# Nanobody mutants against a Deltaproteobacteria toxin

The target was a toxin from Deltaproteobacteria, possibly a single domain of it.

Target sequence: MEFEWDSEKSRFNKIKHDVSFEEAIAVWENIHMEVRNLAHSEDTEKRSATMGWIGKKLYVVIWTKRKNKIRIISVRRAREREEAIFFKKVQE

Starting nanobody (VHH), numbered sequentially along the chain: DVQLQASGGGSVQAGGSLRLSCVASQNVDSFGYMGWYRQVPGSQRERVALIFKKYATYAGSVEGRFTISRDNAKNSIYLQMNNLKPEDSAVYYCRAYLYRSYWGQGTQVTVSS

A model of the two together, with the target as the first chain:
């Protein structure tokens, strides 16, 4: 699995949310799930959302598929309601 | 370095109970999550139960019979296993996740008919 991103957006994400896009790769390295209600697609580009663990916290990663790569667009902490959904659905 | 020590396995008749313990080398609240997994020879480890904050979740095959809990003062998590069935026989492992997975030594649970 290969990743790409805009380096300046990653730096701003680290400032704003205390997580870089490089750190966000960890989301796919453990228990994770697709979160459909949290992705918002532009007319010309589909976006996907994946929720998973970075360290001791749950995060939501917004990304899009670019040929053989995952392009990370943004990363934020999961909200409390999203944590509850994750925990309930990981059972299934 | 994280270390996990699982214990409490043993042999029991079907319908019986066992309580597994897992002691961590650091505060159990310092992890992203902890849980119990089990494995029979020739199969992959399967998730049995997870604990995260106030949430606990269980595999469907054990829901209503097993309870995961923690005791922060003892740096421990537990798995109370009630109404045990022969298909619950496996090696049980505790797991802690923080940036990577840490696994305890397995403890054998054997349930006879």
């Amino acid at each position: 699995m290969e990743f790409e991103w805009d380096s300046e957006k990653s730096r701003f994400n680290k400032i704003k949310h205390d997580v870089s896009f490089e750190e966000a790769i960890a989301v796919w390295e453990n228990i994770h799930m697709e979160v459909r209600n949290l992705a918002h697609s532009e007319d010309t580009e589909k976006r996907s959302a994946t929720m998973g663990w970075i360290g001791k916290k749950l995060y939501v990663v917004i990304w899009t598929k670019r040929k053989n790569k995952i392009r990370i667009i943004s990363v934020r902490r999961a909200r409390e309601r999203e944590e509850a959904i994750f925990f309930k659905k990981v059972q299934e | 370095d994280v270390q996990l020590q699982a214990s409490g396995g043993g042999s029991v008749q079907a319908g019986g109970s066992l309580r597994l313990s897992c002691v961590a080398s650091q505060n159990v609240d310092s992890f992203g999550y902890m849980g119990w997994y089990r494995q029979v020879p020739g199969s992959q480890r399967e998730r049995v139960a997870l604990i995260f904050k106030k949430y606990a979740t269980y595999a469907g095959s054990v829901e209503g019979r097993f309870t995961i809990s923690r005791d922060n003062a003892k740096n421990s998590i537990y798995l109370q296993m009630n109404n045990l069935k022969p298909e619950d026989s496996a090696v049980y492992y505790c797991r802690a996740y923080l940036y990577r997975s840490y696994w305890g030594q397995g403890t054998q649970v054997t349930v006879s008919s």

All structures were computed, and every statement about binding rests on a predicted score for the interface, not on a measurement.

## 1. F52Y + T57A

With F52Y + T57A in CDR2, predicted binding was stronger than for the starting design. Tyr52 kept the phenylalanine's contacts with target Trp53, Glu83 and Phe87 and reached Lys57 and Leu58 as well. It also formed hydrogen bonds to Glu83 and the Leu58 backbone, suggesting that this site suited a ring with a polar tip. Ala57 still lay against target Phe87 but lacked the threonine's hydrogen bond to Gln91. The comparison did not separate the two edits, and both were carried forward in the reference, the best design so far.

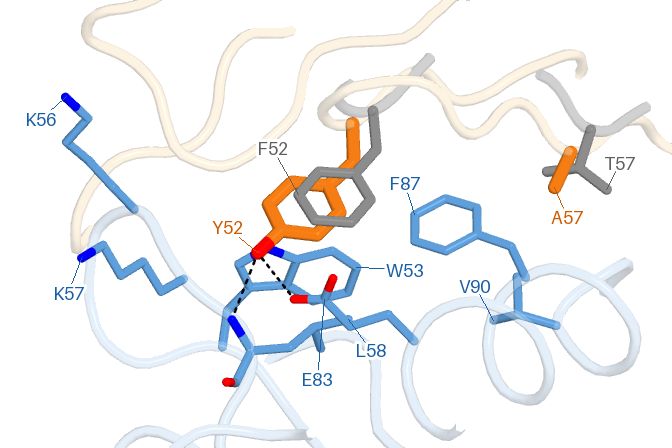
F52Y + T57A, with old side chains in gray, new ones in orange and target residues, including Trp53, Leu58, Glu83 and Phe87, in blue. These views use one predicted model apiece and draw its polar contacts as dashes; the description keeps to bonds found in a majority of the models.

## 2. Y52F + Y97M + L98W + S101F

The mutant Y52F + Y97M + L98W + S101F scored far below the reference. It could not be placed reliably on the target. Losing the Tyr52 hydroxyl may have mattered, as may removing the Tyr97 ring from target Asn30 and Trp53 or enlarging two other CDR3 residues, but no single cause could be assigned.

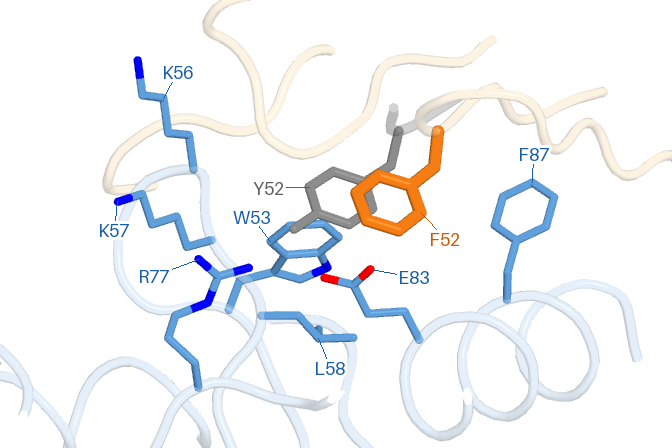
Y52F among target Trp53, Leu58, Glu83 and Phe87.

## 3. L98F + Y99N

Predicted binding was weaker after L98F + Y99N in CDR3. Phe98 met target Gly55 and Lys56 as leucine had, so the larger side chain found no new partner. Asn99 only grazed Gly55, where tyrosine had rested against it. Either edit could have been responsible, and neither was kept.

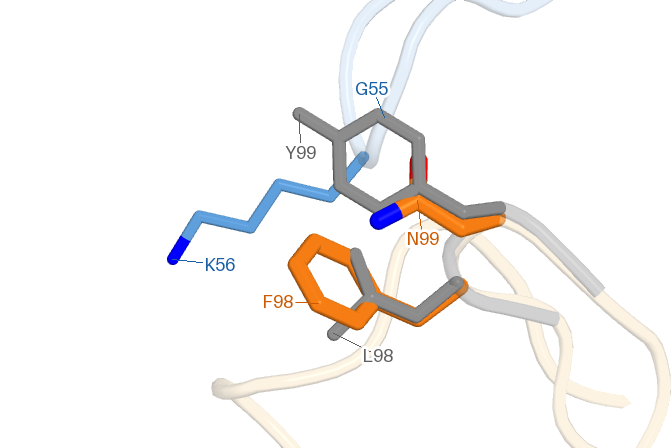
L98F + Y99N beside target Gly55 and Lys56.

## 4. Y33K + Y55M + A59M + Y97W

By the score, Y33K + Y55M + A59M + Y97W was far inferior. No dependable complex emerged. The edits replaced a contacting tyrosine in each CDR: Tyr33 and Tyr97, both against target Asn30 and Trp53, and Tyr55, against target Glu83, Ala84 and Phe87. Ala59 had made no consistent contact. Disturbing both patches together was a plausible cause.

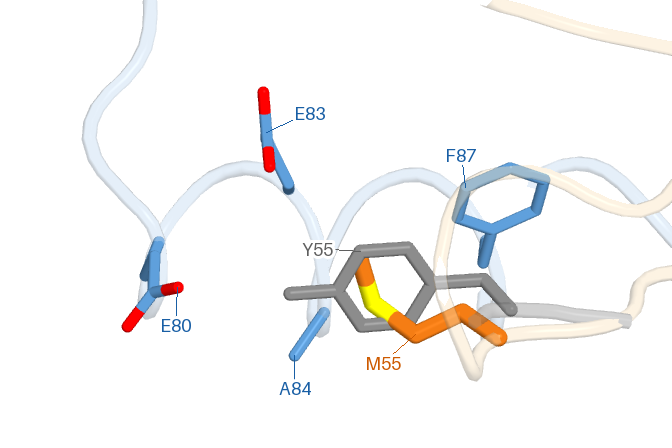
Y55M next to target Glu80, Glu83, Ala84 and Phe87.

## 5. G32Y

G32Y in CDR1 made predicted binding much weaker. Gly32 had been in marginal contact with target Trp53, Gly55 and Lys56, and the mutant's position was uncertain. There may have been no room for a ring so close to the target, or the loop may have needed glycine's backbone freedom.

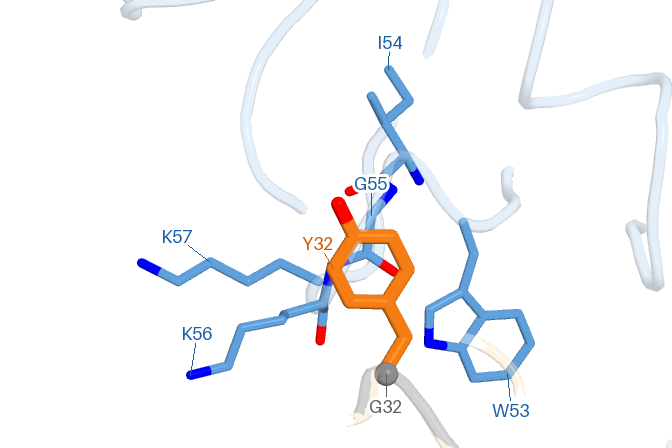
G32Y, overlaid on the reference pose, with target Trp53, Gly55 and Lys56.

## 6. S30P

The S30P mutant fell far below the reference in score. Ser30 in CDR1 had only brushed target Lys56, so that contact hardly explained why the model no longer settled on a binding mode. Proline restricts the backbone and lacks an amide hydrogen, and it may have reshaped the loop.

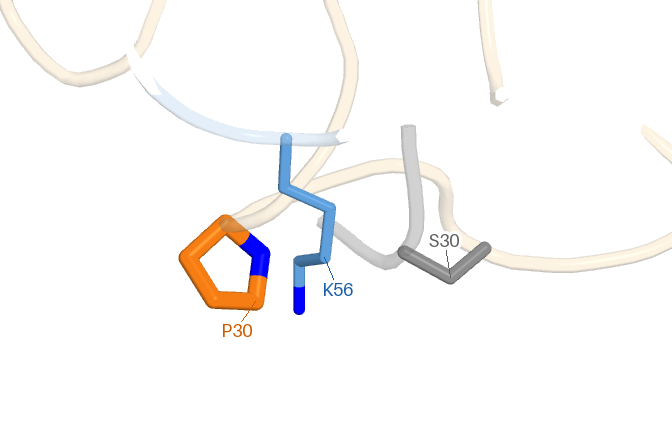
S30P, superimposed on the reference pose, near target Lys56.

## 7. Y58W

Y58W scored about level with the reference and was not adopted. Both rings at this CDR2 position made only glancing contact with target Gln91, so the extra aromatic surface apparently went unused. Binder Lys53 gained packing against target Glu83, without evident benefit.

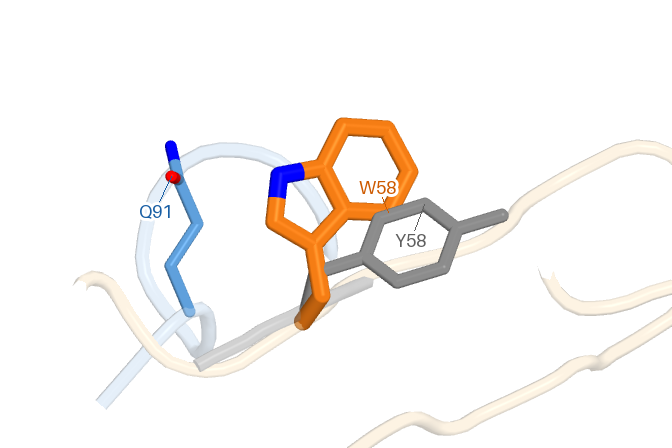
Y58W beside target Gln91.

## 8. Y52V + Y99H

For Y52V + Y99H, predicted binding was far weaker. The mutant had no trustworthy placement. Valine was probably too short to span target Trp53, Leu58 and Phe87 as Tyr52 had, and its side chain could form no hydrogen bonds. A contribution from replacing Tyr99, at target Gly55, could not be excluded.

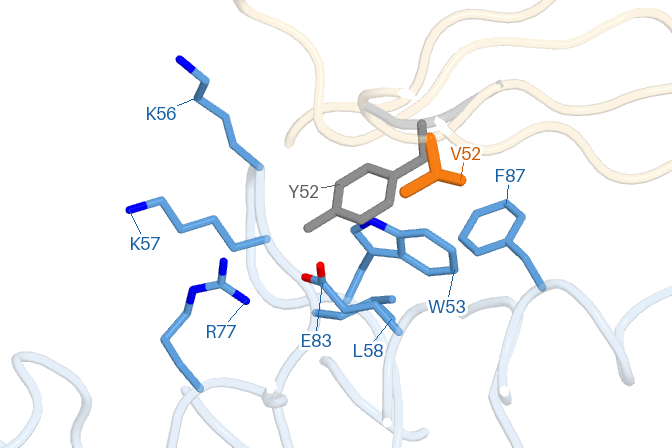
Y52V, laid onto the reference pose, with target Trp53, Leu58, Glu83 and Phe87.

## 9. Y55L

Y55L in CDR2 was superior by the score and became the reference. Leu55 preserved the packing on target Glu83, Ala84 and Phe87, while the tyrosine's hydrogen bond to the backbone of target Glu80 disappeared. That bond was evidently dispensable. A compact aliphatic side chain may have fitted this helix face better, although it gained no new partner.

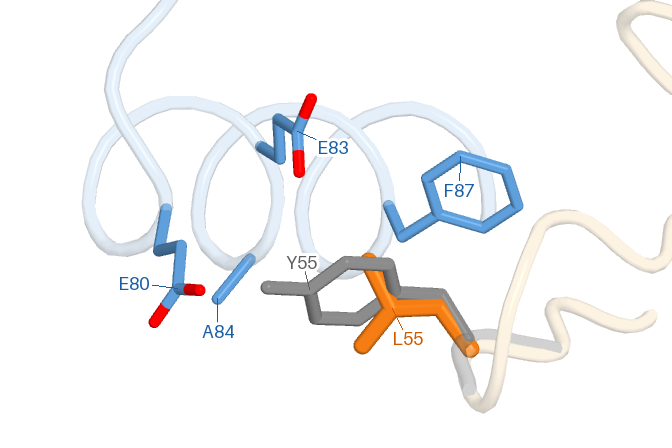
Y55L against target Glu80, Glu83, Ala84 and Phe87.

## 10. Y52I + Y99F

Y52I + Y99F scored far below the new reference. Its bound arrangement could not be modelled with confidence. Phe99 retained a ring at the position facing target Gly55, whereas Ile52 lacked both the ring and the hydroxyl that had bonded to target Leu58 and Glu83. Position 52 was therefore the likelier cause, though it was not tested alone.

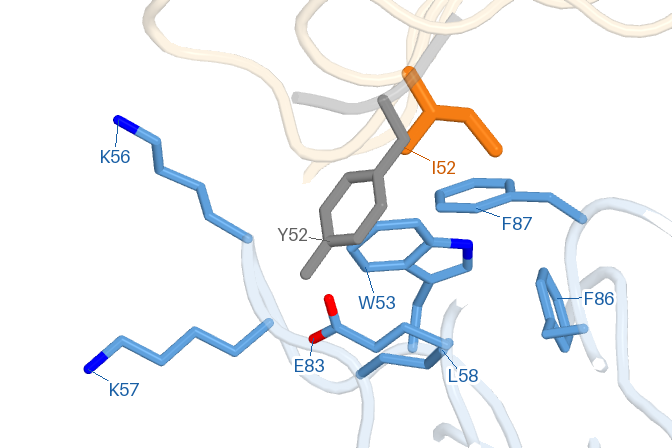
Y52I with target Trp53, Leu58, Glu83 and Phe87.

## 11. S101I

Predicted binding grew stronger with S101I in CDR3, and the edit was carried forward. Like serine, Ile101 scarcely reached target Asn30. The new contacts lay elsewhere: binder Arg95 formed a hydrogen bond to Asn30, and binder Tyr97 and Arg47 packed against target Gly55 and Gln91, respectively. The effect thus seemed indirect, perhaps through the seating of CDR3.

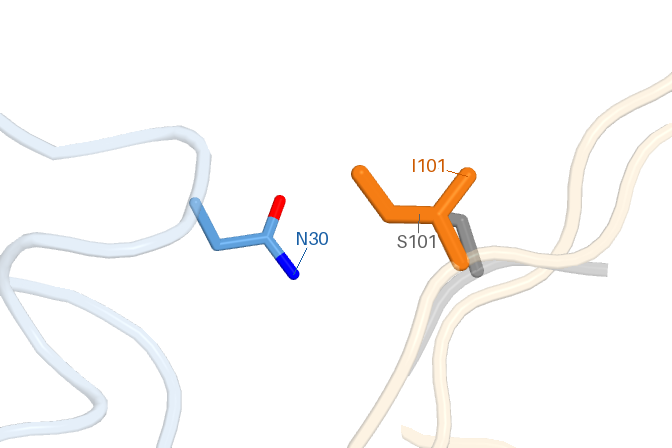
S101I near target Asn30.

## 12. Y33K

On its own, Y33K in CDR1 was greatly inferior by the score. Tyr33 had covered target Asn30, Ile31 and Trp53 and made a hydrogen bond to Asn30, whereas the mutant yielded no reliable complex. A charged amine was probably costly to bury against this largely nonpolar patch.

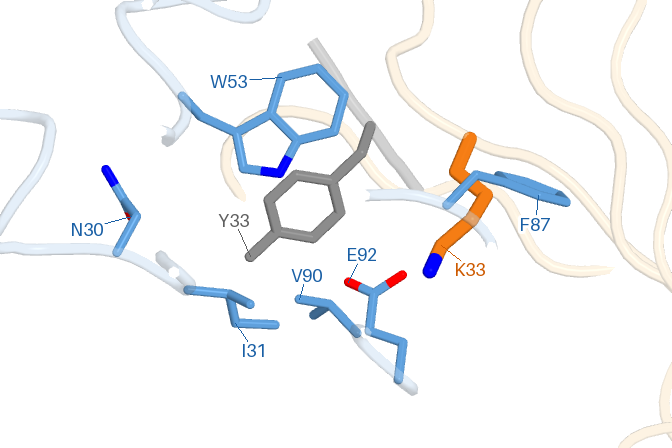
Y33K with target Asn30, Ile31 and Trp53.

## 13. I51P

Much weaker predicted binding followed I51P. Ile51 in CDR2 had no stable contact with the target, yet the mutant's placement became uncertain. Proline may have distorted the backbone that positioned the neighbouring Tyr52.

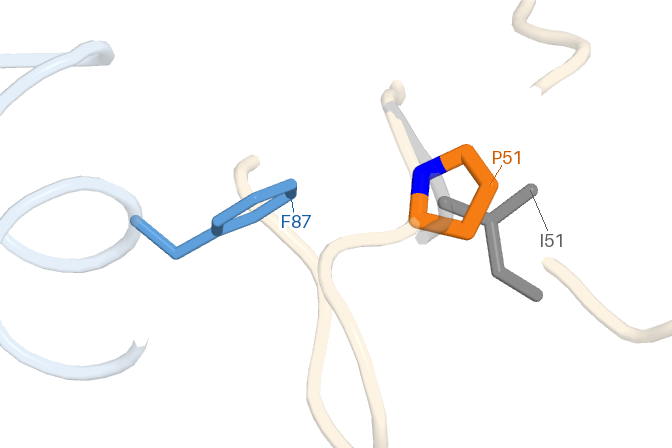
I51P, overlaid on the reference pose, with target Phe87.

## 14. A57T

The reversion A57T scored below the reference. Thr57 stayed against target Phe87 and added a hydrogen bond to its backbone, but gave up the alanine's packing on target Gln91. Binder Arg47 also lost its contact with target Ile31. In this background alanine was preferred, possibly because it let the two surfaces approach more closely.

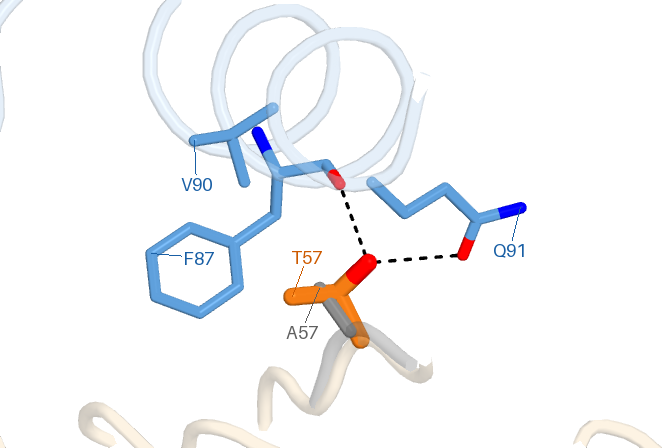
A57T beside target Phe87, Val90 and Gln91.

## 15. Y97F

Y97F in CDR3 weakened predicted binding. The ring remained on target Asn30 and Trp53 but no longer packed against Gly55, and binder Arg47 lost its packing on target Ile31 and Gln91. No hydrogen bond to the target had been seen for the tyrosine hydroxyl, so it may have served to extend the ring's reach or orient the loop.

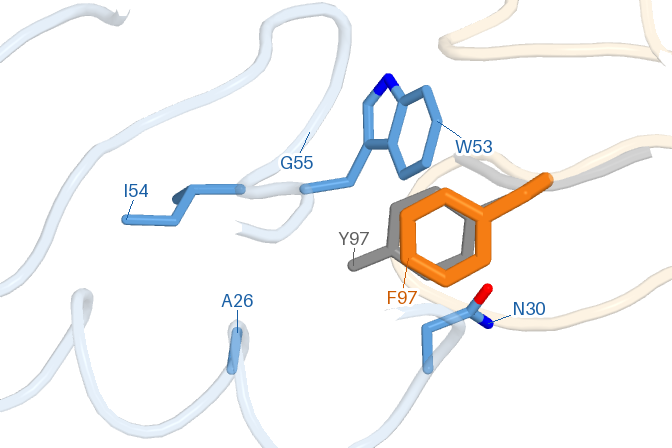
Y97F with target Asn30, Trp53 and Gly55.

## 16. L55Y + Y97F

The pair L55Y + Y97F was far inferior to the reference by the score. The contacts lost were those lost with Y97F alone, and Tyr55 met target Glu83, Ala84 and Phe87 just as leucine had. The larger drop agreed with the earlier preference for Leu55, but the contacts did not account for it.

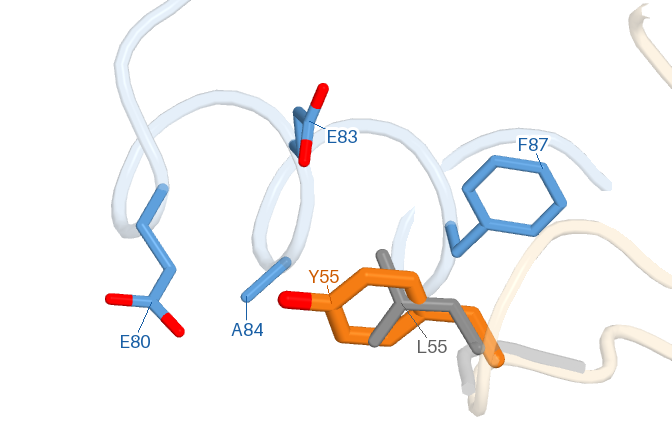
L55Y next to target Glu80, Glu83, Ala84 and Phe87.

## 17. F31V + Y33L + Y58A + Y99G

F31V + Y33L + Y58A + Y99G scored above the reference and replaced it. Leu33 kept the contact with target Trp53 but gave up Ile31 and Asn30, including the hydrogen bond. Val31, Ala58 and Gly99 touched the target only lightly. Binder Tyr97 and Leu98 stopped packing against target Gly55, as did binder Arg47 against Gln91.

In exchange, binder Ala57 reached target Val90, and binder Gly60 formed a backbone-to-backbone hydrogen bond with target Gln91. Removing four aromatic rings may have let the nanobody settle toward that helix, although no individual edit could be credited.

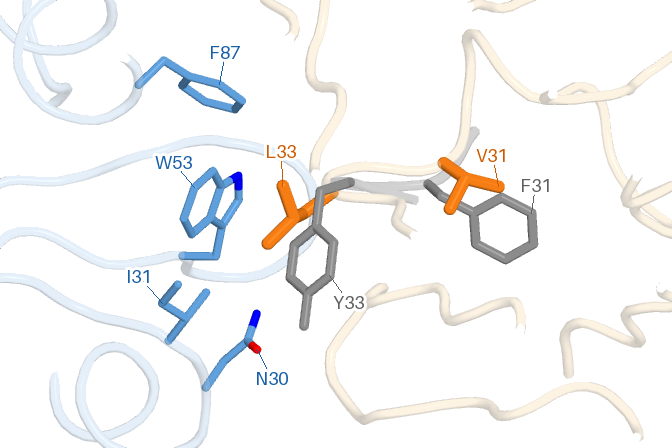
Y33L and F31V with target Asn30, Ile31, Trp53 and Phe87.

## 18. A59Q

With A59Q in CDR2, predicted binding was far weaker. Gln59, like alanine, only skimmed target Val90 and Gln91, and binder Ala57 lost its packing on Val90. The longer side chain may have hindered the approach to the helix, though the visible change was small for so large a drop.

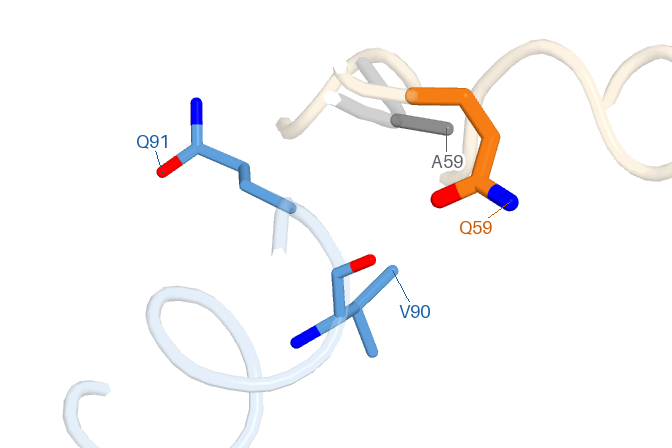
A59Q near target Val90 and Gln91.

## 19. A57F

A57F put the score far below that of the reference. Ala57 had nestled against target Phe87, Val90 and Gln91, and with phenylalanine no convincing complex was obtained. Together with the milder penalty for threonine, this suggested a tight space that suited a small side chain.

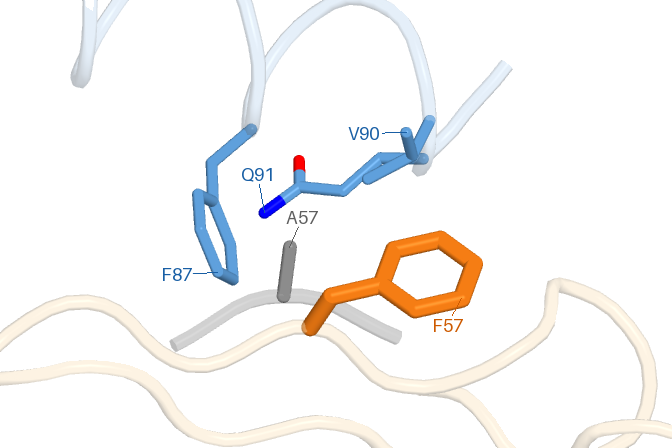
A57F against target Phe87, Val90 and Gln91.

## Final design and what the predictions favored

The best design overall was mutant 17, which scored far above the starting nanobody and had a confidently predicted interface. Relative to the start, it carried F31V + Y33L + F52Y + Y55L + T57A + Y58A + Y99G + S101I.

Final sequence: DVQLQASGGGSVQAGGSLRLSCVASQNVDSVGLMGWYRQVPGSQRERVALIYKKLAAAAGSVEGRFTISRDNAKNSIYLQMNNLKPEDSAVYYCRAYLGRIYWGQGTQVTVSS

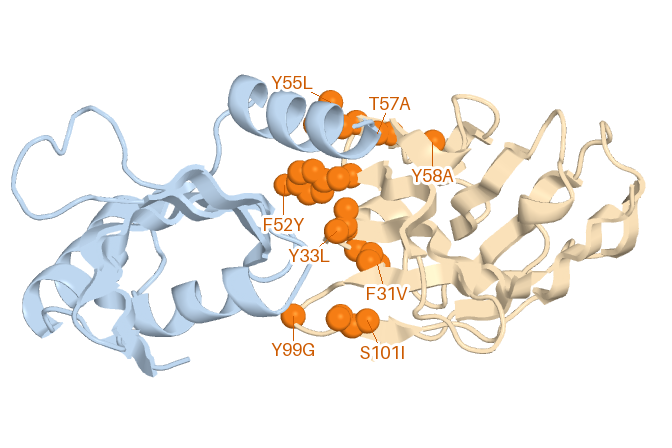
The final complex, with the target in pale blue, the binder in pale orange and side chains that differ from the start as orange spheres.

The predictions favored a binder that covered target Trp53 and Phe87 with closely fitted, mostly nonpolar side chains. Binder Tyr52 bridged the two and made a hydrogen bond to the backbone of target Leu58. Every mutant that replaced it scored far lower, although each carried other edits. Along the target helix from Glu83 to Gln91, the preferred binder residues were leucine over tyrosine at 55, alanine over threonine or phenylalanine at 57, and alanine over glutamine at 59. Binder Leu50 added packing on Phe87 and Val90, Gly60 a backbone hydrogen bond with Gln91, and Lys53 a salt bridge to Glu83, despite lying near target Arg77.

Around target Asn30 and Trp53, tyrosine was preferred to phenylalanine at binder position 97. Position 33 accommodated tyrosine or, alongside other edits, leucine. Isoleucine was favored over serine at 101, perhaps by helping binder Arg95 bond to Asn30.

The predictions argued against lysine at binder position 33, large side chains at 32, 57 and 59, and proline at 30 or 51, even where the original residue had little contact with the target. At positions 55 and 57, they favored a compact nonpolar side chain over one that offered an extra hydrogen bond.